Mutating a minibinder against a Hyphomicrobiales diguanylate cyclase

Target, diguanylate cyclase from Hyphomicrobiales: MSSSNDAAHLVEALDGGADDFINKPPNRIELEARLRAAERLNQARRELVRLATCDPLTSLLNRRAWFNLATDVIATPAPHAVILFDIDHFKGVNDTYGHDGGDQVLRSVADTLAPRHLPAARVGGEEFAVLCTGRTEAAAFAEAERLRTAIAATAIRLPGGEDISVTVSLGVAQRQPDQNVDAWMKAALSLR

Starting binder: MSLREMAEALLREVEEAAEKTRKLREYVEANPMDPEFQRDLIRRIRAVEEGQEELAEQLREMLA

Structure prediction before any mutation:
Amino acid sequence: MSSSNDAAHLVEALDGGADDFINKPPNRIELEARLRAAERLNQARRELVRLATCDPLTSLLNRRAWFNLATDVIATPAPHAVILFDIDHFKGVNDTYGHDGGDQVLRSVADTLAPRHLPAARVGGEEFAVLCTGRTEAAAFAEAERLRTAIAATAIRLPGGEDISVTVSLGVAQRQPDQNVDAWMKAALSLR
Amino acid sequence: MSLREMAEALLREVEEAAEKTRKLREYVEANPMDPEFQRDLIRRIRAVEEGQEELAEQLREMLA
Repeated sequence: MSSSNDAAHLVEALDGGADDFINKPPNRIELEARLRAAERLNQARRELVRLATCDPLTSLLNRRAWFNLATDVIATPAPHAVILFDIDHFKGVNDTYGHDGGDQVLRSVADTLAPRHLPAARVGGEEFAVLCTGRTEAAAFAEAERLRTAIAATAIRLPGGEDISVTVSLGVAQRQPDQNVDAWMKAALSLR
Repeated sequence: MSLREMAEALLREVEEAAEKTRKLREYVEANPMDPEFQRDLIRRIRAVEEGQEELAEQLREMLA
């Protein structure tokens, strides 16, 4: 017969019925089932956060998380710039190599952003944004040129075994004091 | 529901779950059972606790 103190703690910890513990030692099957449920719930919560904040194809921030981050950033008094770019002729990539080929292009372009250590997002089907917090327009433009060159120089291995390269069209805009995020992004879009 | 509101609600849920997970670990540590089974349970409970803390930290950063 288990001690009532031990059984009462188990019932509270597992959110099970209190009456079950009085007559039993710790049930290995029940402990295992409760632990498995906790493991699954923990995994599901992580996946929910990932779905809410990340693009599933590229693992970059999604559009929603991008706009939330940018909104927080414009509340600070530092210079900020954004790089907005899209992949040239992306419809042609999909038409020629299928959606699997287009997906690999998107993943490869996103991979060029990781070494920059700047917040980056996929904000549309072939559109990407990079946030240059605390940076002047000149510094952000230099970063955009490095991105353009690096992307153009990257050989992308497609699922069918072909190597291709793509180019991007970029716009850079310094945030002006009266711009909300939408206006700021539109300014970058118009300069592409 | 805004991304902030979702993060706030999920953080509360994760913090509540972490408290229950801690109580479970303390129960398992305090109660005699098969030593190999006990060690396996504690190892797995600690892995859940680590995942909960990592997620809570991520959510707090989103809310900062």

All structures and effects described here are predictions from a structural model, plausible but not verified by measurement.

1. With M to E at position 62 and A to V at position 64, predicted affinity falls sharply. The mutant cannot be reliably placed on the target. Binder M62, late in helix 2, originally grazes target V49 and T53, while A64 has no stable contact. A charge beside V49 may be unfavorable, but neither mutation is tested alone. The starting design remains the running best.

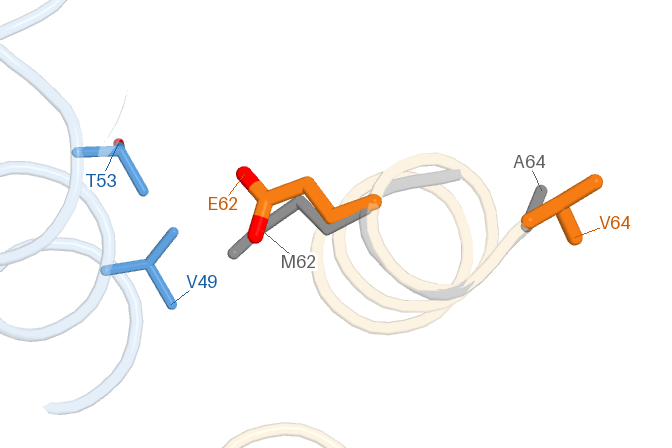
M to E at position 62 and A to V at position 64, overlaid on the earlier pose, with old side chains gray, new ones orange and target V49 and T53 blue. The close-ups each come from a single predicted structure, whose polar contacts are dashed; only those that persist from model to model count as bonds in the text.

2. L to F at position 24 is expected to give a stronger binder. On helix 1, the leucine only brushes target L14 and L31, whereas the phenylalanine rests against target L31, R34 and L35. The larger ring probably covers this mostly hydrophobic patch better. Binder L41 also replaces I45 against target L35. This mutant becomes the running best.

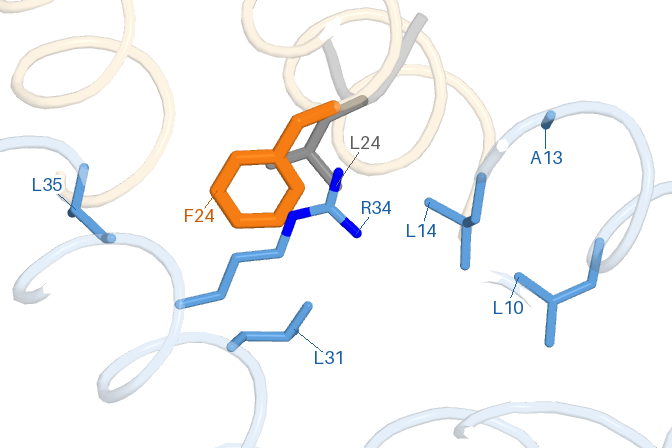
L to F at position 24, with target residues including L14, L31, R34 and L35.

3. E to I at position 54 and Q to Y at position 58 lower predicted affinity. Position 54 makes no lasting contact either way. Y58 improves on the glutamine's faint contact with target V49 and hydrogen-bonds to target T53. Elsewhere, binder D40 approaches the similarly charged target E32, and binder L41 leaves target L35. Repulsion or an exposed isoleucine might outweigh the gains. Neither mutation is kept.

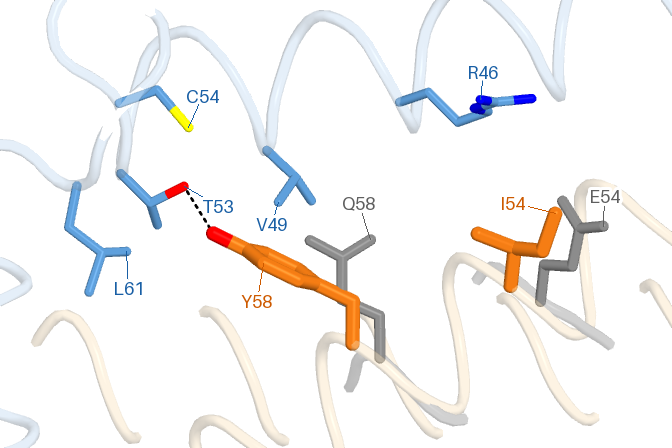
Q to Y at position 58 and E to I at position 54, with target residues including V49 and T53.

4. After F to L at position 37, the design is expected to be a much weaker binder. Both side chains lie against target R28, but the binder shifts and its L41 loses target L35. The broad ring may seat the start of helix 2 in a way leucine cannot. F37 stays.

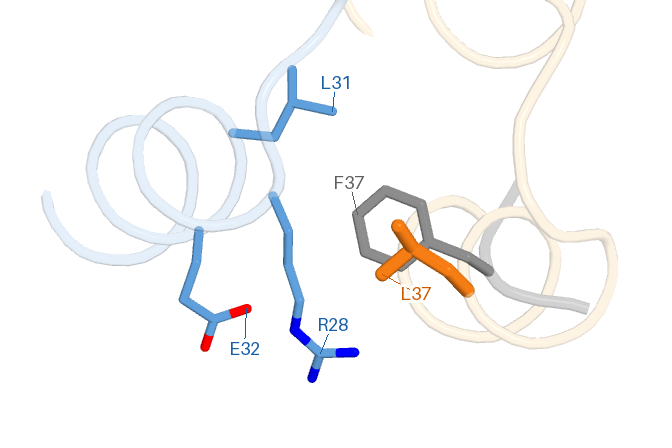
F to L at position 37, with target R28, L31 and E32.

5. L to N at position 41 sends predicted affinity steeply down. The leucine lies against target L31 and L35, and with asparagine no dependable binding arrangement emerges. A polar amide is probably costly to bury among side chains that offer it no hydrogen bonds. L41 is retained.

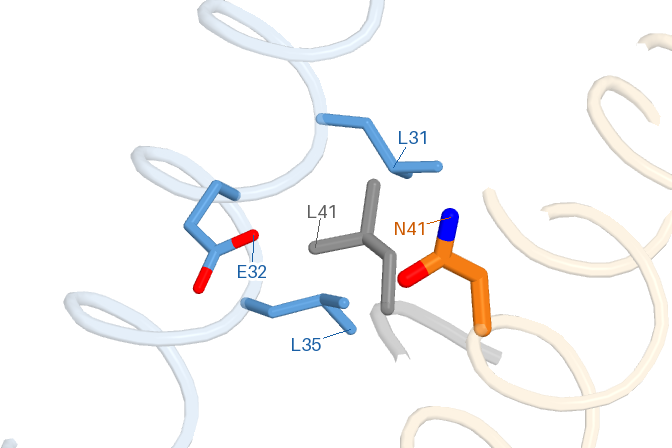
L to N at position 41, with target L31, E32 and L35.

6. K to R at position 20 leaves predicted affinity about the same. The lysine skims target D15 and R34; the arginine settles against D15 but also comes near the positive target R45. Binder K23 gains a salt bridge to target D19. Attraction and repulsion may cancel, and the running best is unchanged.

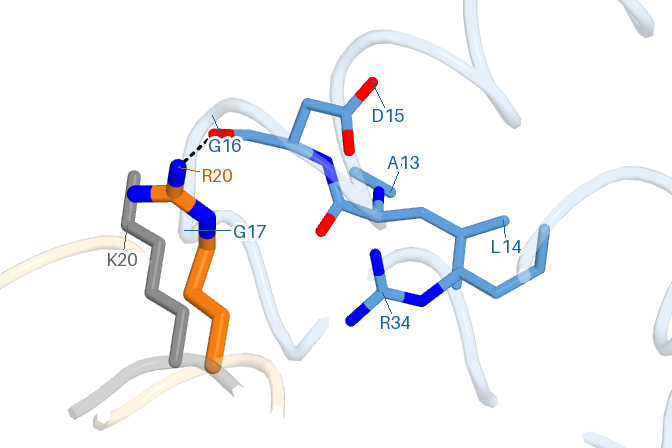
K to R at position 20, with target residues including D15 and R34.

7. The mutant with L to A at position 3 and R to G at position 44 is expected to bind far more weakly. Binder L3 fits against target T53, A65 and N68, while alanine just reaches target R64. Binder R44 forms salt bridges with target E32 and E39 and leans on L35; glycine keeps only a trace of the L35 contact and may also destabilize helix 2. Either mutation could be responsible, and both are dropped.

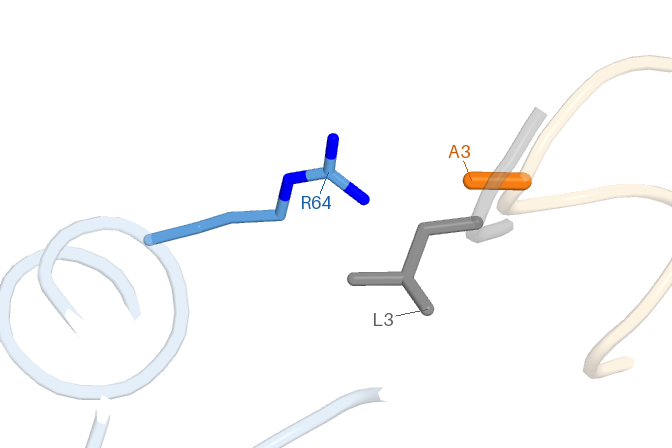
L to A at position 3, with target R64 and the old binder overlaid on the new pose.

8. With E to R at position 29 and Q to R at position 38, predicted affinity is essentially unchanged. Neither position engages the target before or after, which probably explains the tolerance. Binder L41 again loses target L35, so that loss alone is unlikely to explain mutants 3 and 4. Neither arginine is carried forward.

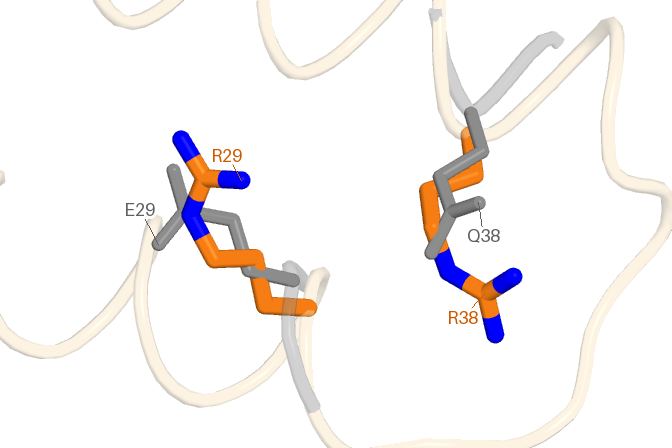
E to R at position 29 and Q to R at position 38, with no target residue near enough to draw.

9. E to K at position 13 and E to K at position 50 cause a large fall in predicted affinity. The mutant has no convincing bound position. In the running best, E13 forms a salt bridge with target R45, while E50 has no stable partner. Facing R45 with a positive charge is the likelier cause, though it is not isolated. Both glutamates stay.

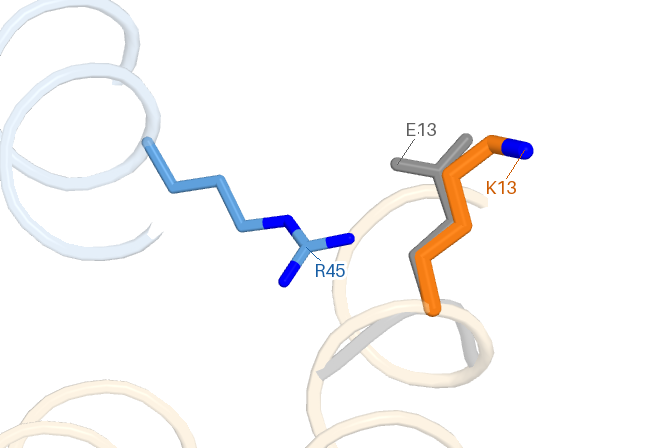
E to K at position 13, overlaid on the earlier pose, with target R45.

10. With M to F at position 6 and A to Y at position 7, predicted affinity rises. The methionine only grazes target A52, whereas F6 sits against L48 and A52. Y7 hydrogen-bonds to target T53, where alanine had no steady contact. Binder L3 trades target T53 for R64, and binder M62 closes onto target V49. Both hydrophobic coverage and the hydrogen bond may contribute. The pair joins F24 in the running best.

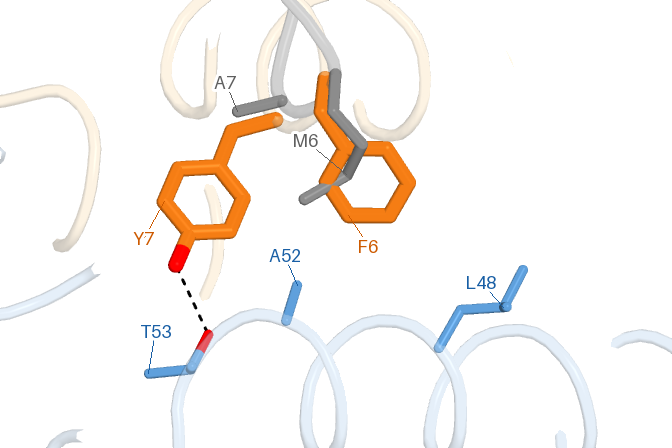
M to F at position 6 and A to Y at position 7, with target L48, A52 and T53.

11. L to I at position 10 and D to G at position 34 yield what is expected to be a stronger binder. The leucine rests on target R45, while isoleucine only brushes R45 and V49. In the binder's loop, G34 lightly meets target R28, where aspartate had no lasting contact. Binder F6 gains target V49 as M62 loses it. These small changes do not clearly explain the gain. Both mutations enter the running best.

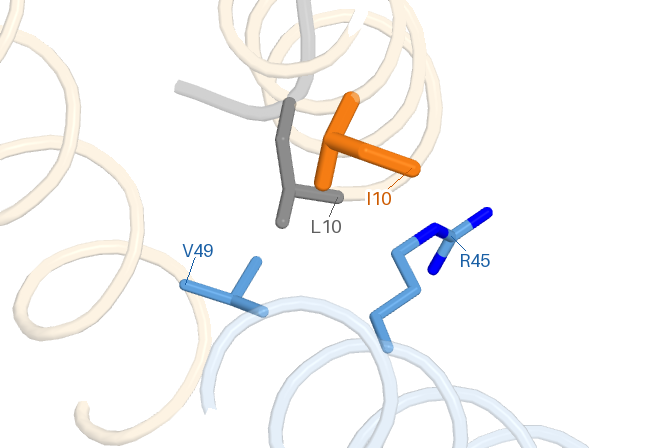
L to I at position 10, with target R45 and V49.

12. R to L at position 4 and Y to I at position 27 greatly reduce predicted affinity. Binder L4 still touches target D72 but cannot make the arginine's salt bridge. Binder Y27 hydrogen-bonds to the backbone of target F21 and K24 and nestles against F21, I22 and P26; isoleucine keeps only the packing with F21. Binder M1 also loses its backbone hydrogen bond to target R64. Lost polar interactions at either end could account for the fall, and the mutant is set aside.

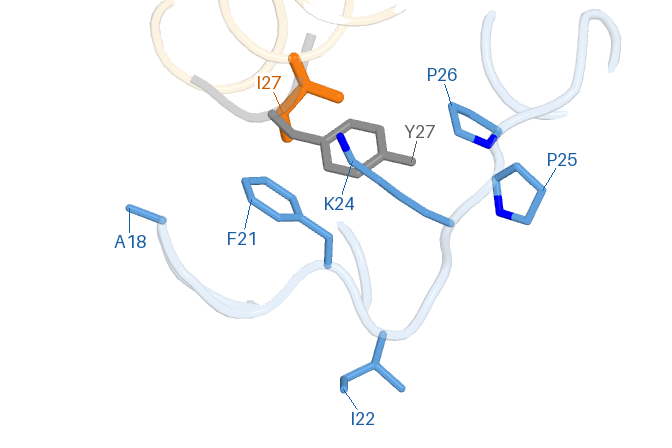
Y to I at position 27, with target residues including F21, I22, K24 and P26.

13. F to Y at position 6 is expected to make a weaker binder. Phenylalanine covers target L48, V49 and A52, but tyrosine holds only A52, and binder V48 and Q52 both lose contacts with target N42. The added hydroxyl seems poorly suited to the nonpolar patch. F6 stays.

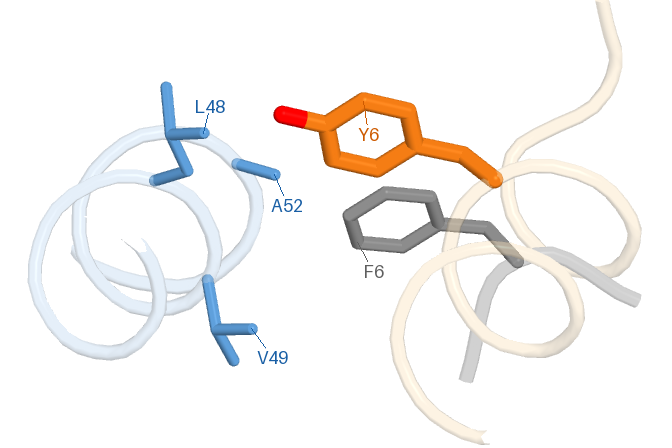
F to Y at position 6, with target L48, V49 and A52.

14. With Y to E at position 27 and Q to R at position 52, predicted affinity falls a long way. No trustworthy complex is predicted. Glutamate lacks the ring that lies against target F21, I22 and P26, and arginine may disturb the fit of binder position 52 against target N42. Together with mutant 12, this suggests that Y27 matters, although it is never mutated alone. The running best stands.

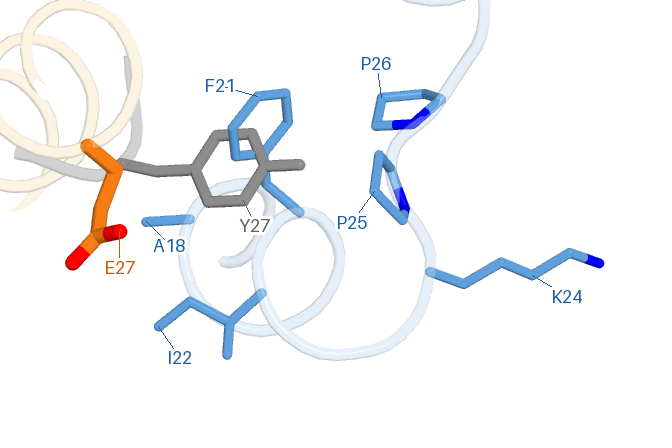
Y to E at position 27, with target residues including F21, I22, K24 and P26.

15. F to E at position 6 and G to F at position 51 are expected to give a far weaker binder. Its placement on the target is uncertain. Glutamate would bring a charge to target L48, V49 and A52, where even tyrosine is disfavored. Binder G51 already skims target N42 and R46, so a ring there may lack room. The two effects cannot be separated, and neither mutation is kept.

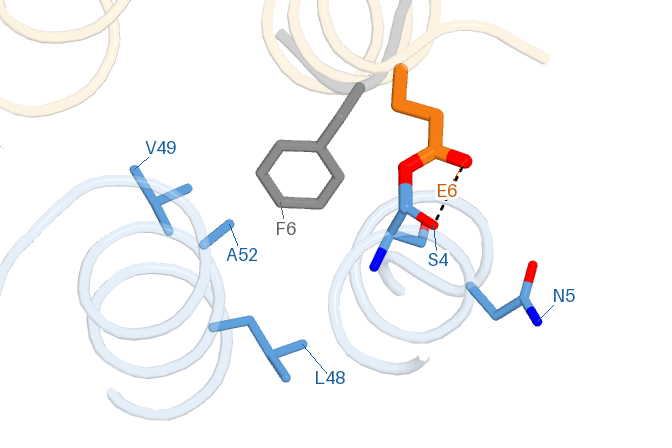
F to E at position 6, with target residues including L48, V49 and A52.

The best design overall is mutant 11, which carries F6, Y7, I10, F24 and G34 and is expected to be a much stronger binder than the start.

Final binder: MSLREFYEAILREVEEAAEKTRKFREYVEANPMGPEFQRDLIRRIRAVEEGQEELAEQLREMLA

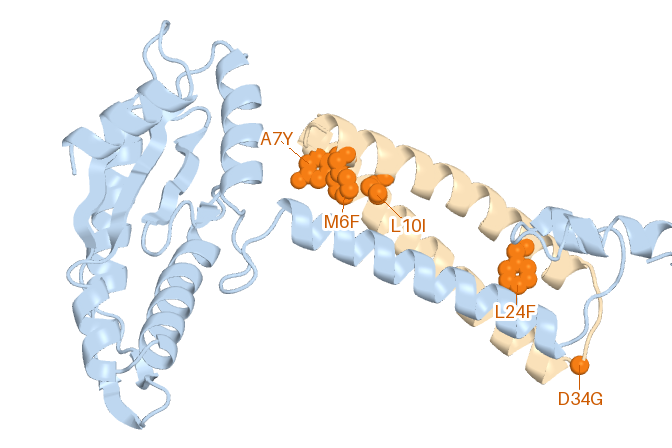
The final complex, with the target pale blue, the binder pale orange and side chains that differ from the start as orange spheres.

The predictions favor a binder that covers two hydrophobic patches on this target. Around target L31 and L35, they prefer phenylalanine to leucine at binder positions 24 and 37, and leucine to asparagine at 41. At target L48, V49 and A52, they prefer phenylalanine at binder position 6. Y7, I10 and G34 belong to favored pairs, but their individual value is unknown.

They also favor keeping the surrounding polar interactions, on evidence from double mutants: binder Y27 against the backbone of target F21 and K24, binder E13 opposite target R45, binder R44 with target E32 and E39, and binder R4 with target D72. Binder L3 appears worth keeping for its packing near target A65 and N68. The predictions argue against polar or charged groups on the hydrophobic patches, against shrinking these anchors or reversing their charges, and possibly against bulk at binder position 51.